The target is FliW, a flagellar assembly factor from an unclassified Dehalobacter; the sequence shown may cover just one domain.

Target sequence: MDGKGIESVIFFPDGIPGFEELKEFSLNIEEDTFLARMDAVANREIAFFLIRSQLFFPEYLPQVDLSPRETEILDIAVTDNVDVWNIITVHANDLAQSTVNLRAPLILNARTHKGVQLILSDEIHSSRQPLFPTQQDSIGTKNDQEGAVD

Starting minibinder, 76 residues: SLERWVREFAAALRLYYRFGGSLDLPVLIGLLMVRRENLTREEFERIAREQFESVTRELGVPPDAGREEFLRRFRQ

The site combines hydrophobic target residues, including F34, L35, F49, L55, F56, L95, L131 and F132, with polar ones such as N28, E30, D32 and R37. The binder meets it mainly through helices 1 and 2. All structures and effects on binding here come from computation and an interface score, with nothing measured experimentally. Each round mutates the parent sequence, the best binder design so far.

## Round 1

Binder L28, in helix 2, rests against target L131 and F132. What does L28F do?

Prediction: The variant is expected to be a weaker binder, so the parent stays. The ring additionally reaches target F56, I88, V90 and S98, but helix 1 loses contacts with target L55 and F56. The extra bulk may shift the whole binder.

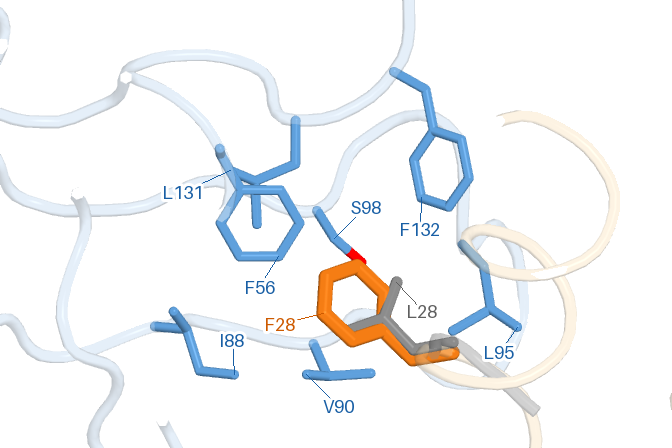
L28F near target F56, L131 and F132, with old side chains gray, new ones orange and target residues blue. Dashes in these pictures mark polar contacts in a single prediction; the text follows the consensus of the predictions, so the two can differ.

## Round 2

Binder A11, in helix 1, touches target E30 and T33, while L28 meets target L131 and F132. How do A11Y and L28M fare?

Prediction: The pair is far inferior by the score and is dropped. No reliable binding pose emerges. Tyrosine may crowd a space that suits alanine, though either mutation could be responsible.

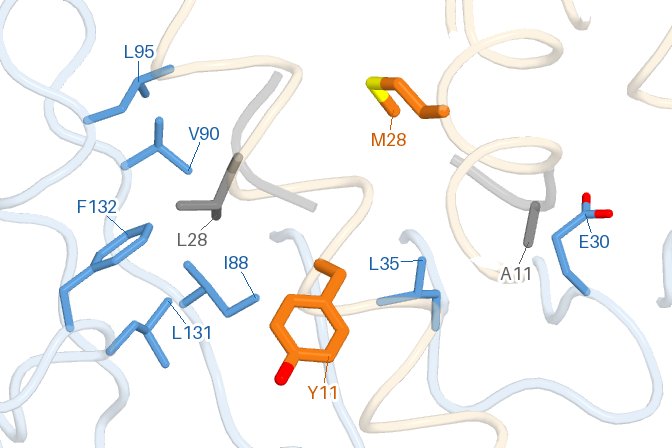
L28M and A11Y laid onto the parent's pose, near target E30, L35, L131 and F132.

## Round 3

Binder R7, in helix 1, only grazes target D32 and T33. What follows from R7M?

Prediction: A much weaker binder is expected, with no dependable pose, and the parent stands. Such light contacts do not explain this, although a positive charge near target D32 may matter.

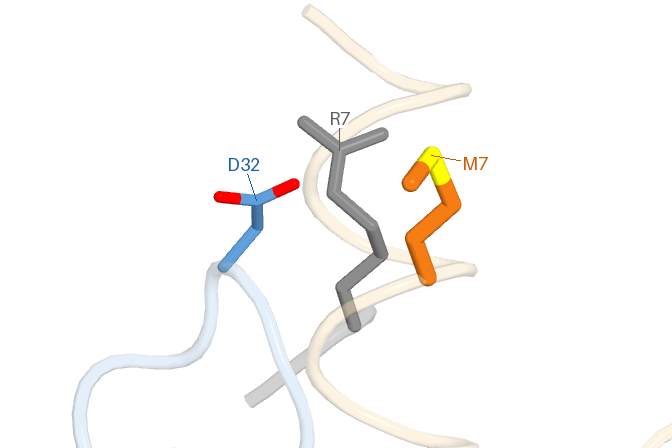
R7M beside target D32.

## Round 4

Binder R4 hydrogen-bonds to the backbone of target D32 and lies against target F34 and L55. Binder R36, in helix 2, hydrogen-bonds to the backbone of target F56. What about R4I with R36K?

Prediction: This variant is superior by the score and becomes the parent. I4 merely brushes target L55, and K36 has no lasting contact. Both hydrogen bonds disappear, so the contacts leave the gain unexplained.

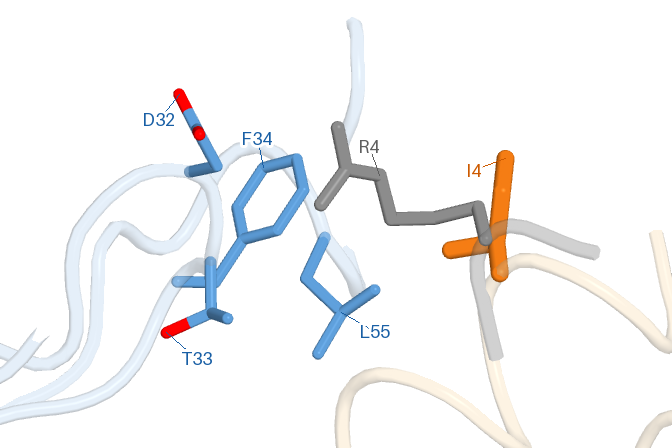
R4I near target D32, T33, F34 and L55.

## Round 5

Binder L32, in helix 2, sits against target F56, L131 and F132; N38, in a binder loop, has no regular contact. How do L32V and N38E affect the design?

Prediction: The variant is expected to be a far weaker binder and is set aside. Its placement is uncertain. Valine is shorter and less favorable in helices, so it may fill this hydrophobic patch poorly, but N38E could contribute.

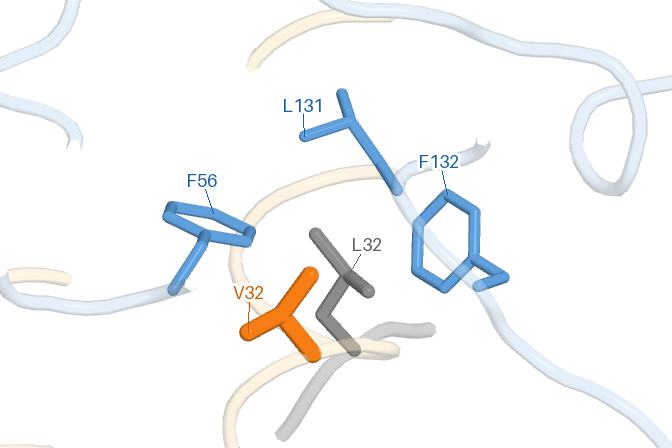
L32V near target F56, L131 and F132.

## Round 6

Binder E8, in helix 1, touches target T33, F34 and L55 and hydrogen-bonds to the F34 backbone. What does E8S bring?

Prediction: A stronger binder is expected, and E8S is carried forward. Serine keeps the hydrogen bond and packing with target F34. Binder W5 now also reaches that residue, L15 moves from target E30 to R37, and R18 trades its salt bridge with target E30 for one with E7. A small, neutral side chain probably lets helix 1 settle better beside this hydrophobic surface.

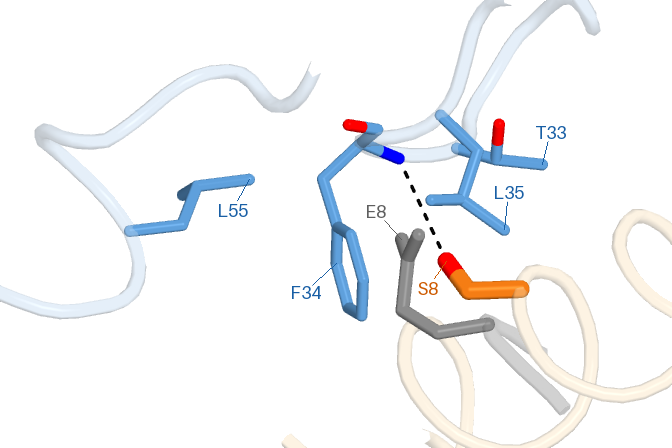
E8S near target T33, F34, L35 and L55.

## Round 7

Binder F19 contacts target N28 and R37, L25 meets target F49, and L28 touches target V90, S98 and F132. Binder R73, in helix 4, skims target A92 and L95. What comes of F19A, L25T, L28F and R73Y?

Prediction: The set is far inferior by the score, leaving the parent in place. No convincing pose is found. Two hydrophobic side chains shrink and the L28F of round 1 returns, so several causes are plausible.

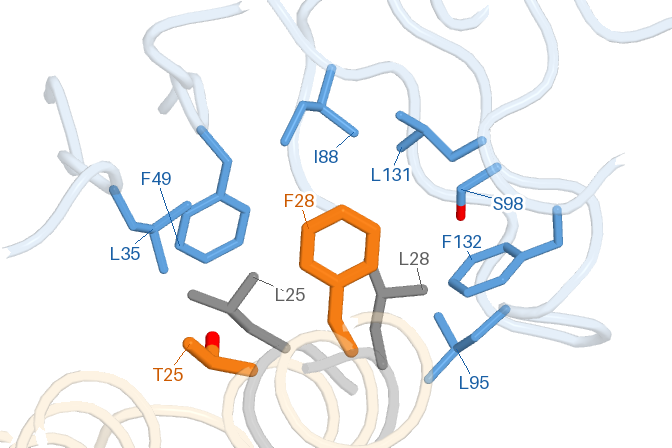
L28F and L25T near target L35, F49, L131 and F132.

## Round 8

Binder R35, in helix 2, leans on target P133. What is the effect of R35A?

Prediction: The variant is expected to be a weaker binder and is not kept. A35 makes no consistent contact. In this parent, arginine's long hydrocarbon stem probably supplies packing that alanine cannot replace.

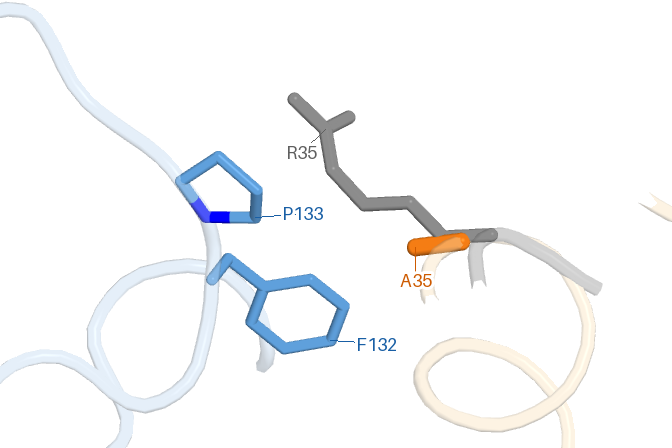
R35A near target F132 and P133.

## Round 9

In helix 1, binder A12 grazes target L35, and F19 lies against target N28 and R37. How do A12V and F19W perform?

Prediction: By the score they are much inferior, and the parent remains. V12 still only grazes target L35, while W19 loses steady contact. Binder K36 gains a hydrogen bond to the target F56 backbone, but R18 loses its bonds to target E7 and N28. The added bulk may displace this end of the helix.

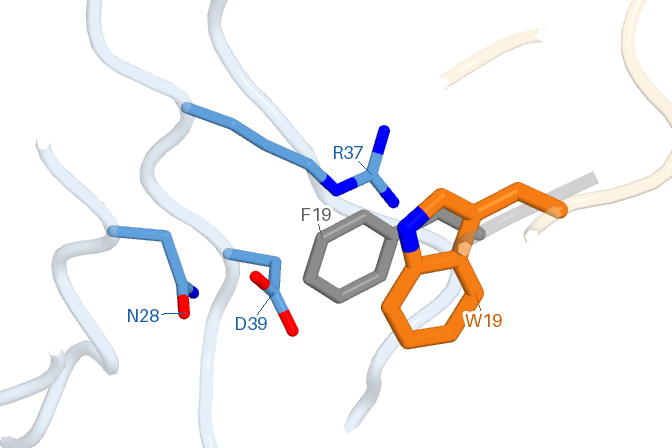
F19W near target N28, R37 and D39.

## Round 10

Binder S8 packs and hydrogen-bonds with target F34. In helix 2, G30 has no stable contact, R35 touches target P133 and K36 brushes target F56. What happens with S8D, G30A, R35H and K36R?

Prediction: A far weaker binder is expected, so none is adopted. D8 keeps the hydrogen bond and adds target T33, L35 and L55. A30 makes no steady contact, H35 hardly reaches target P133, and R36 bonds to the backbones of target F56 and L131. Helix 1 gives up the contacts it gained in round 6, suggesting that an acid at position 8 is part of the cost.

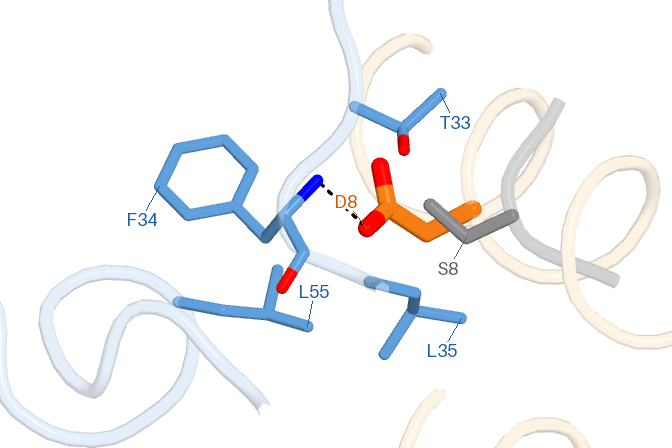
S8D near target T33, F34, L35 and L55.

## Round 11

Binder R14, in helix 1, forms a salt bridge with target E30, and R73 lightly touches target A92 and L95. Where do R14H and R73A lead?

Prediction: The pair is far inferior by the score and is discarded. The model cannot place it reliably. Histidine, shorter and mostly neutral, is unlikely to preserve the salt bridge, though R73A may also matter.

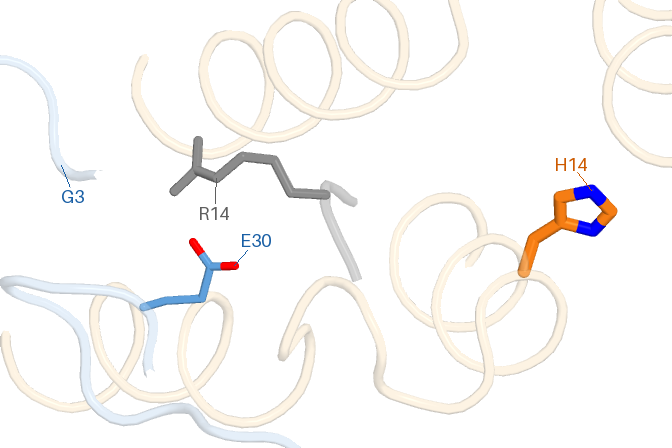
R14H laid onto the parent's pose, near target G3 and E30.

## Round 12

Binder S8 bonds to target F34, and K36 skims target F56. Binder L28 meets target V90, S98 and F132, while L31 meets target L95 and F132. What do S8F, L28I, L31N and K36E do?

Prediction: This variant is expected to be a much weaker binder, and the parent is retained. There is no trustworthy pose. Losing serine's hydroxyl and putting polar asparagine against hydrophobic residues are two possible causes among the four mutations.

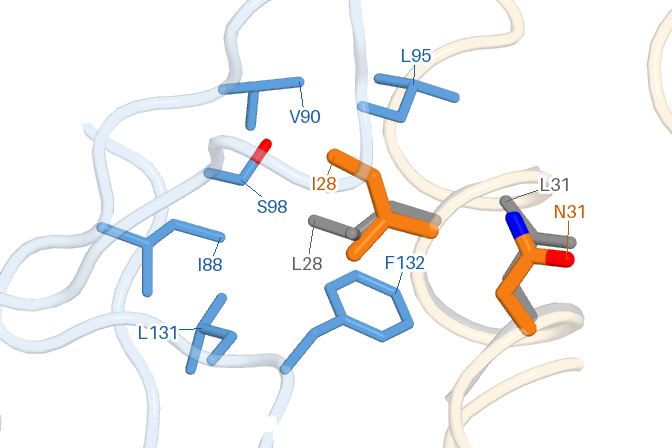
L28I and L31N laid onto the parent's pose, near target V90, L95 and F132.

## Round 13

In helix 1, binder E3 has no regular contact and L15 touches target R37. Binder R35 rests on target P133, and K36 grazes target F56. How do E3R, L15M, R35A and K36R fare?

Prediction: The combination is superior by the score and becomes the parent. R3 brushes target D32, M15 spans target L35, A36, R37 and F49, and A35 meets target F132. R36 bonds to the backbones of target F56 and L131 and packs against F56 and P133.

Flexible methionine may fill its space better, and R36 may cover for the packing that R35A alone lost in round 8. No single mutation can be credited.

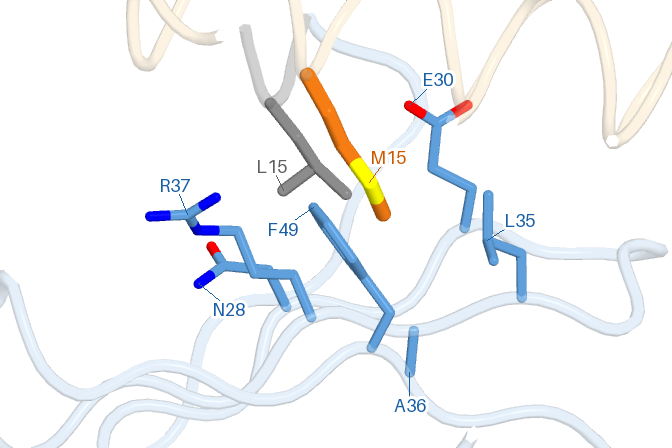
L15M near target L35, A36, R37 and F49.

## Round 14

Binder I4 contacts target D32, T33 and L55, A11 touches target E30, and A35 meets target F132. Binder E58, in helix 3, skims target G3. What results from I4E, A11P, A35V and E58R?

Prediction: A much weaker binder is expected, and the parent holds. The pose is unresolved. Proline may disrupt helix 1, and glutamate may repel target D32, but neither is tested alone.

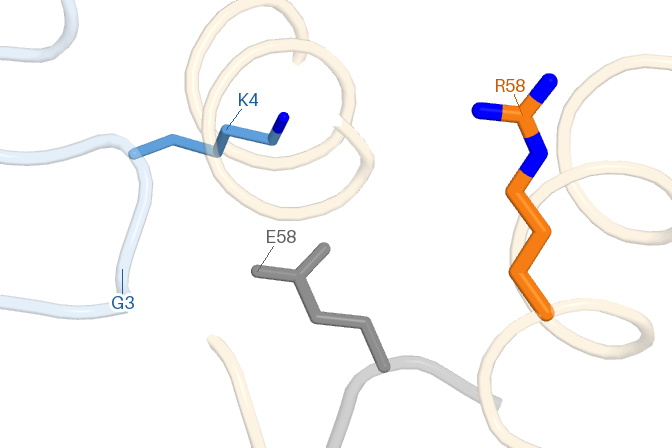
E58R laid onto the parent's pose, near target G3 and K4.

## Round 15

Binder F19 lies against target R37, and L25, in helix 2, against target L35 and F49. What about F19D with L25A?

Prediction: The variant is inferior by the score and is dropped. D19 forms a salt bridge with target R44, but A25 retains only target F49, and binder L28 loses target V90, L95 and S98. The lost hydrophobic packing seems to outweigh the new charge pairing.

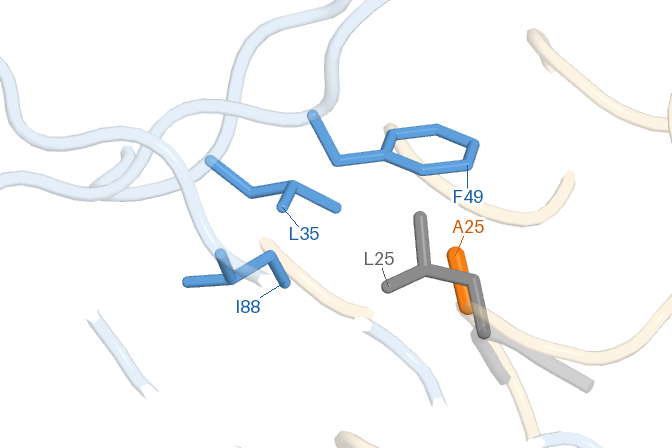
L25A near target L35, F49 and I88.

## Round 16

Binder L32 contacts target F56, L131 and F132, while R73 brushes target A92 and L95. What do L32T and R73Q change?

Prediction: The pair is expected to make a far weaker binder and is not adopted. T32 keeps only target F56, Q73 has no steady contact, and binder I4 loses its contacts. As in round 5, a short, branched residue may underfill position 32, though a second mutation again clouds the cause.

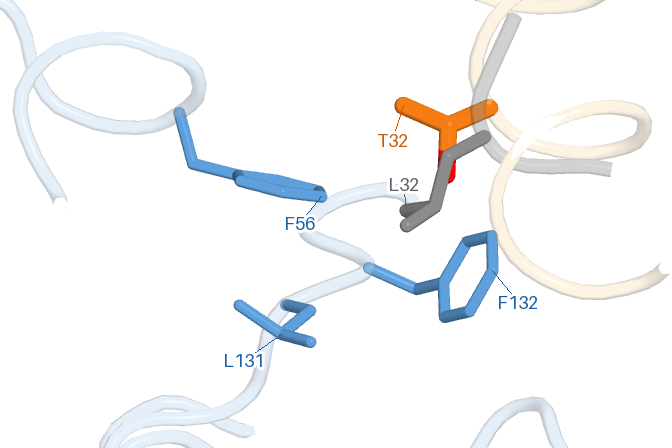
L32T near target F56, L131 and F132.

## Round 17

Binder R7 rests against target D32, and D24, in helix 2, against target A92. How do R7I and D24S turn out?

Prediction: They are far inferior by the score, so the parent stays. No credible pose appears. This echoes R7M and suggests that arginine's charge matters, although D24S may share responsibility.

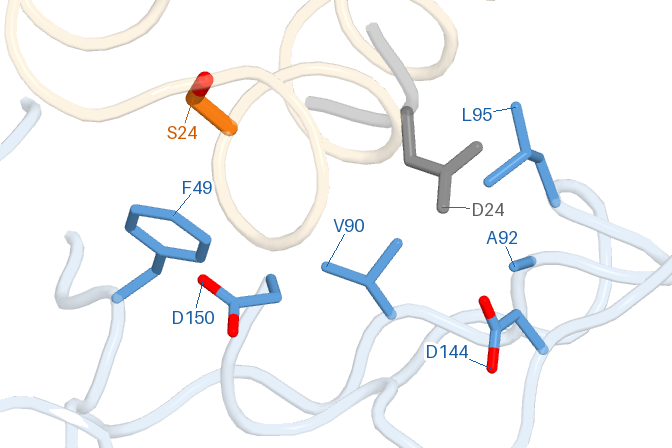
D24S laid onto the parent's pose, near target V90, A92 and L95.

## Round 18

Binder M15 spans target L35, A36, R37 and F49, and L31 touches target L95 and F132. What follows from M15G and L31I?

Prediction: A much weaker binder is expected, and the parent is unchanged. G15 makes no lasting contact, I31 keeps only target F132, and binder R36 loses its bond to target L131. Glycine probably leaves a gap and loosens the helix, while isoleucine may add to the loss.

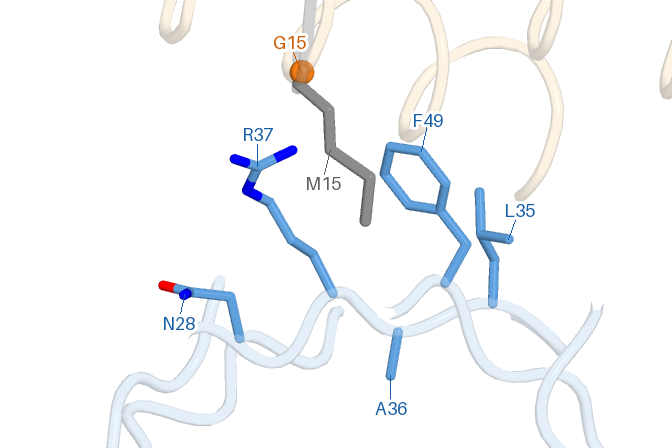
M15G near target L35, A36, R37 and F49.

## What the target wants

The best design comes from round 13. It is far superior to the start by the score, and its modelled interface is confident. It carries E3R, R4I, E8S, L15M and R35A, with position 36 back to arginine.

Final sequence: SLRIWVRSFAAALRMYYRFGGSLDLPVLIGLLMVARENLTREEFERIAREQFESVTRELGVPPDAGREEFLRRFRQ

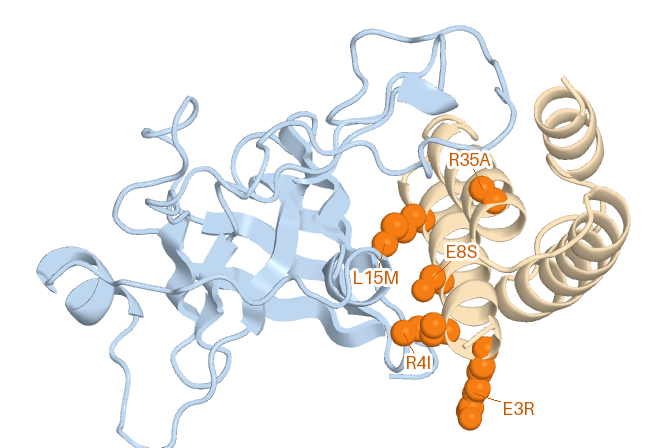
The final complex, with the target pale blue, the binder pale orange and side chains that differ from the start as orange spheres.

On binder helix 2, the predictions favor leucines at 25, 28, 31 and 32, covering target L35, F49, F56, V90, L95, L131 and F132. Arginine at 36 reaches the target backbone, and alanine at 35 is favored only in the combination from round 13.

On helix 1, they favor a small, neutral hydrogen-bonding residue at 8 beside target F34, with W5 packing nearby. They also favor a flexible hydrophobic side chain at 15 and phenylalanine at 19, both against target R37. Arginines at 7, 14 and 18 face the acidic target residues D32, E30 and E7, respectively.

The predictions argue against an aromatic ring at 28, an acid at 8 and a hydrophobic replacement for R7. Less certainly, because these mutations come in groups, they disfavor shrinking 15, 25 or 32, placing a polar residue at 31, and putting bulk or proline at 11.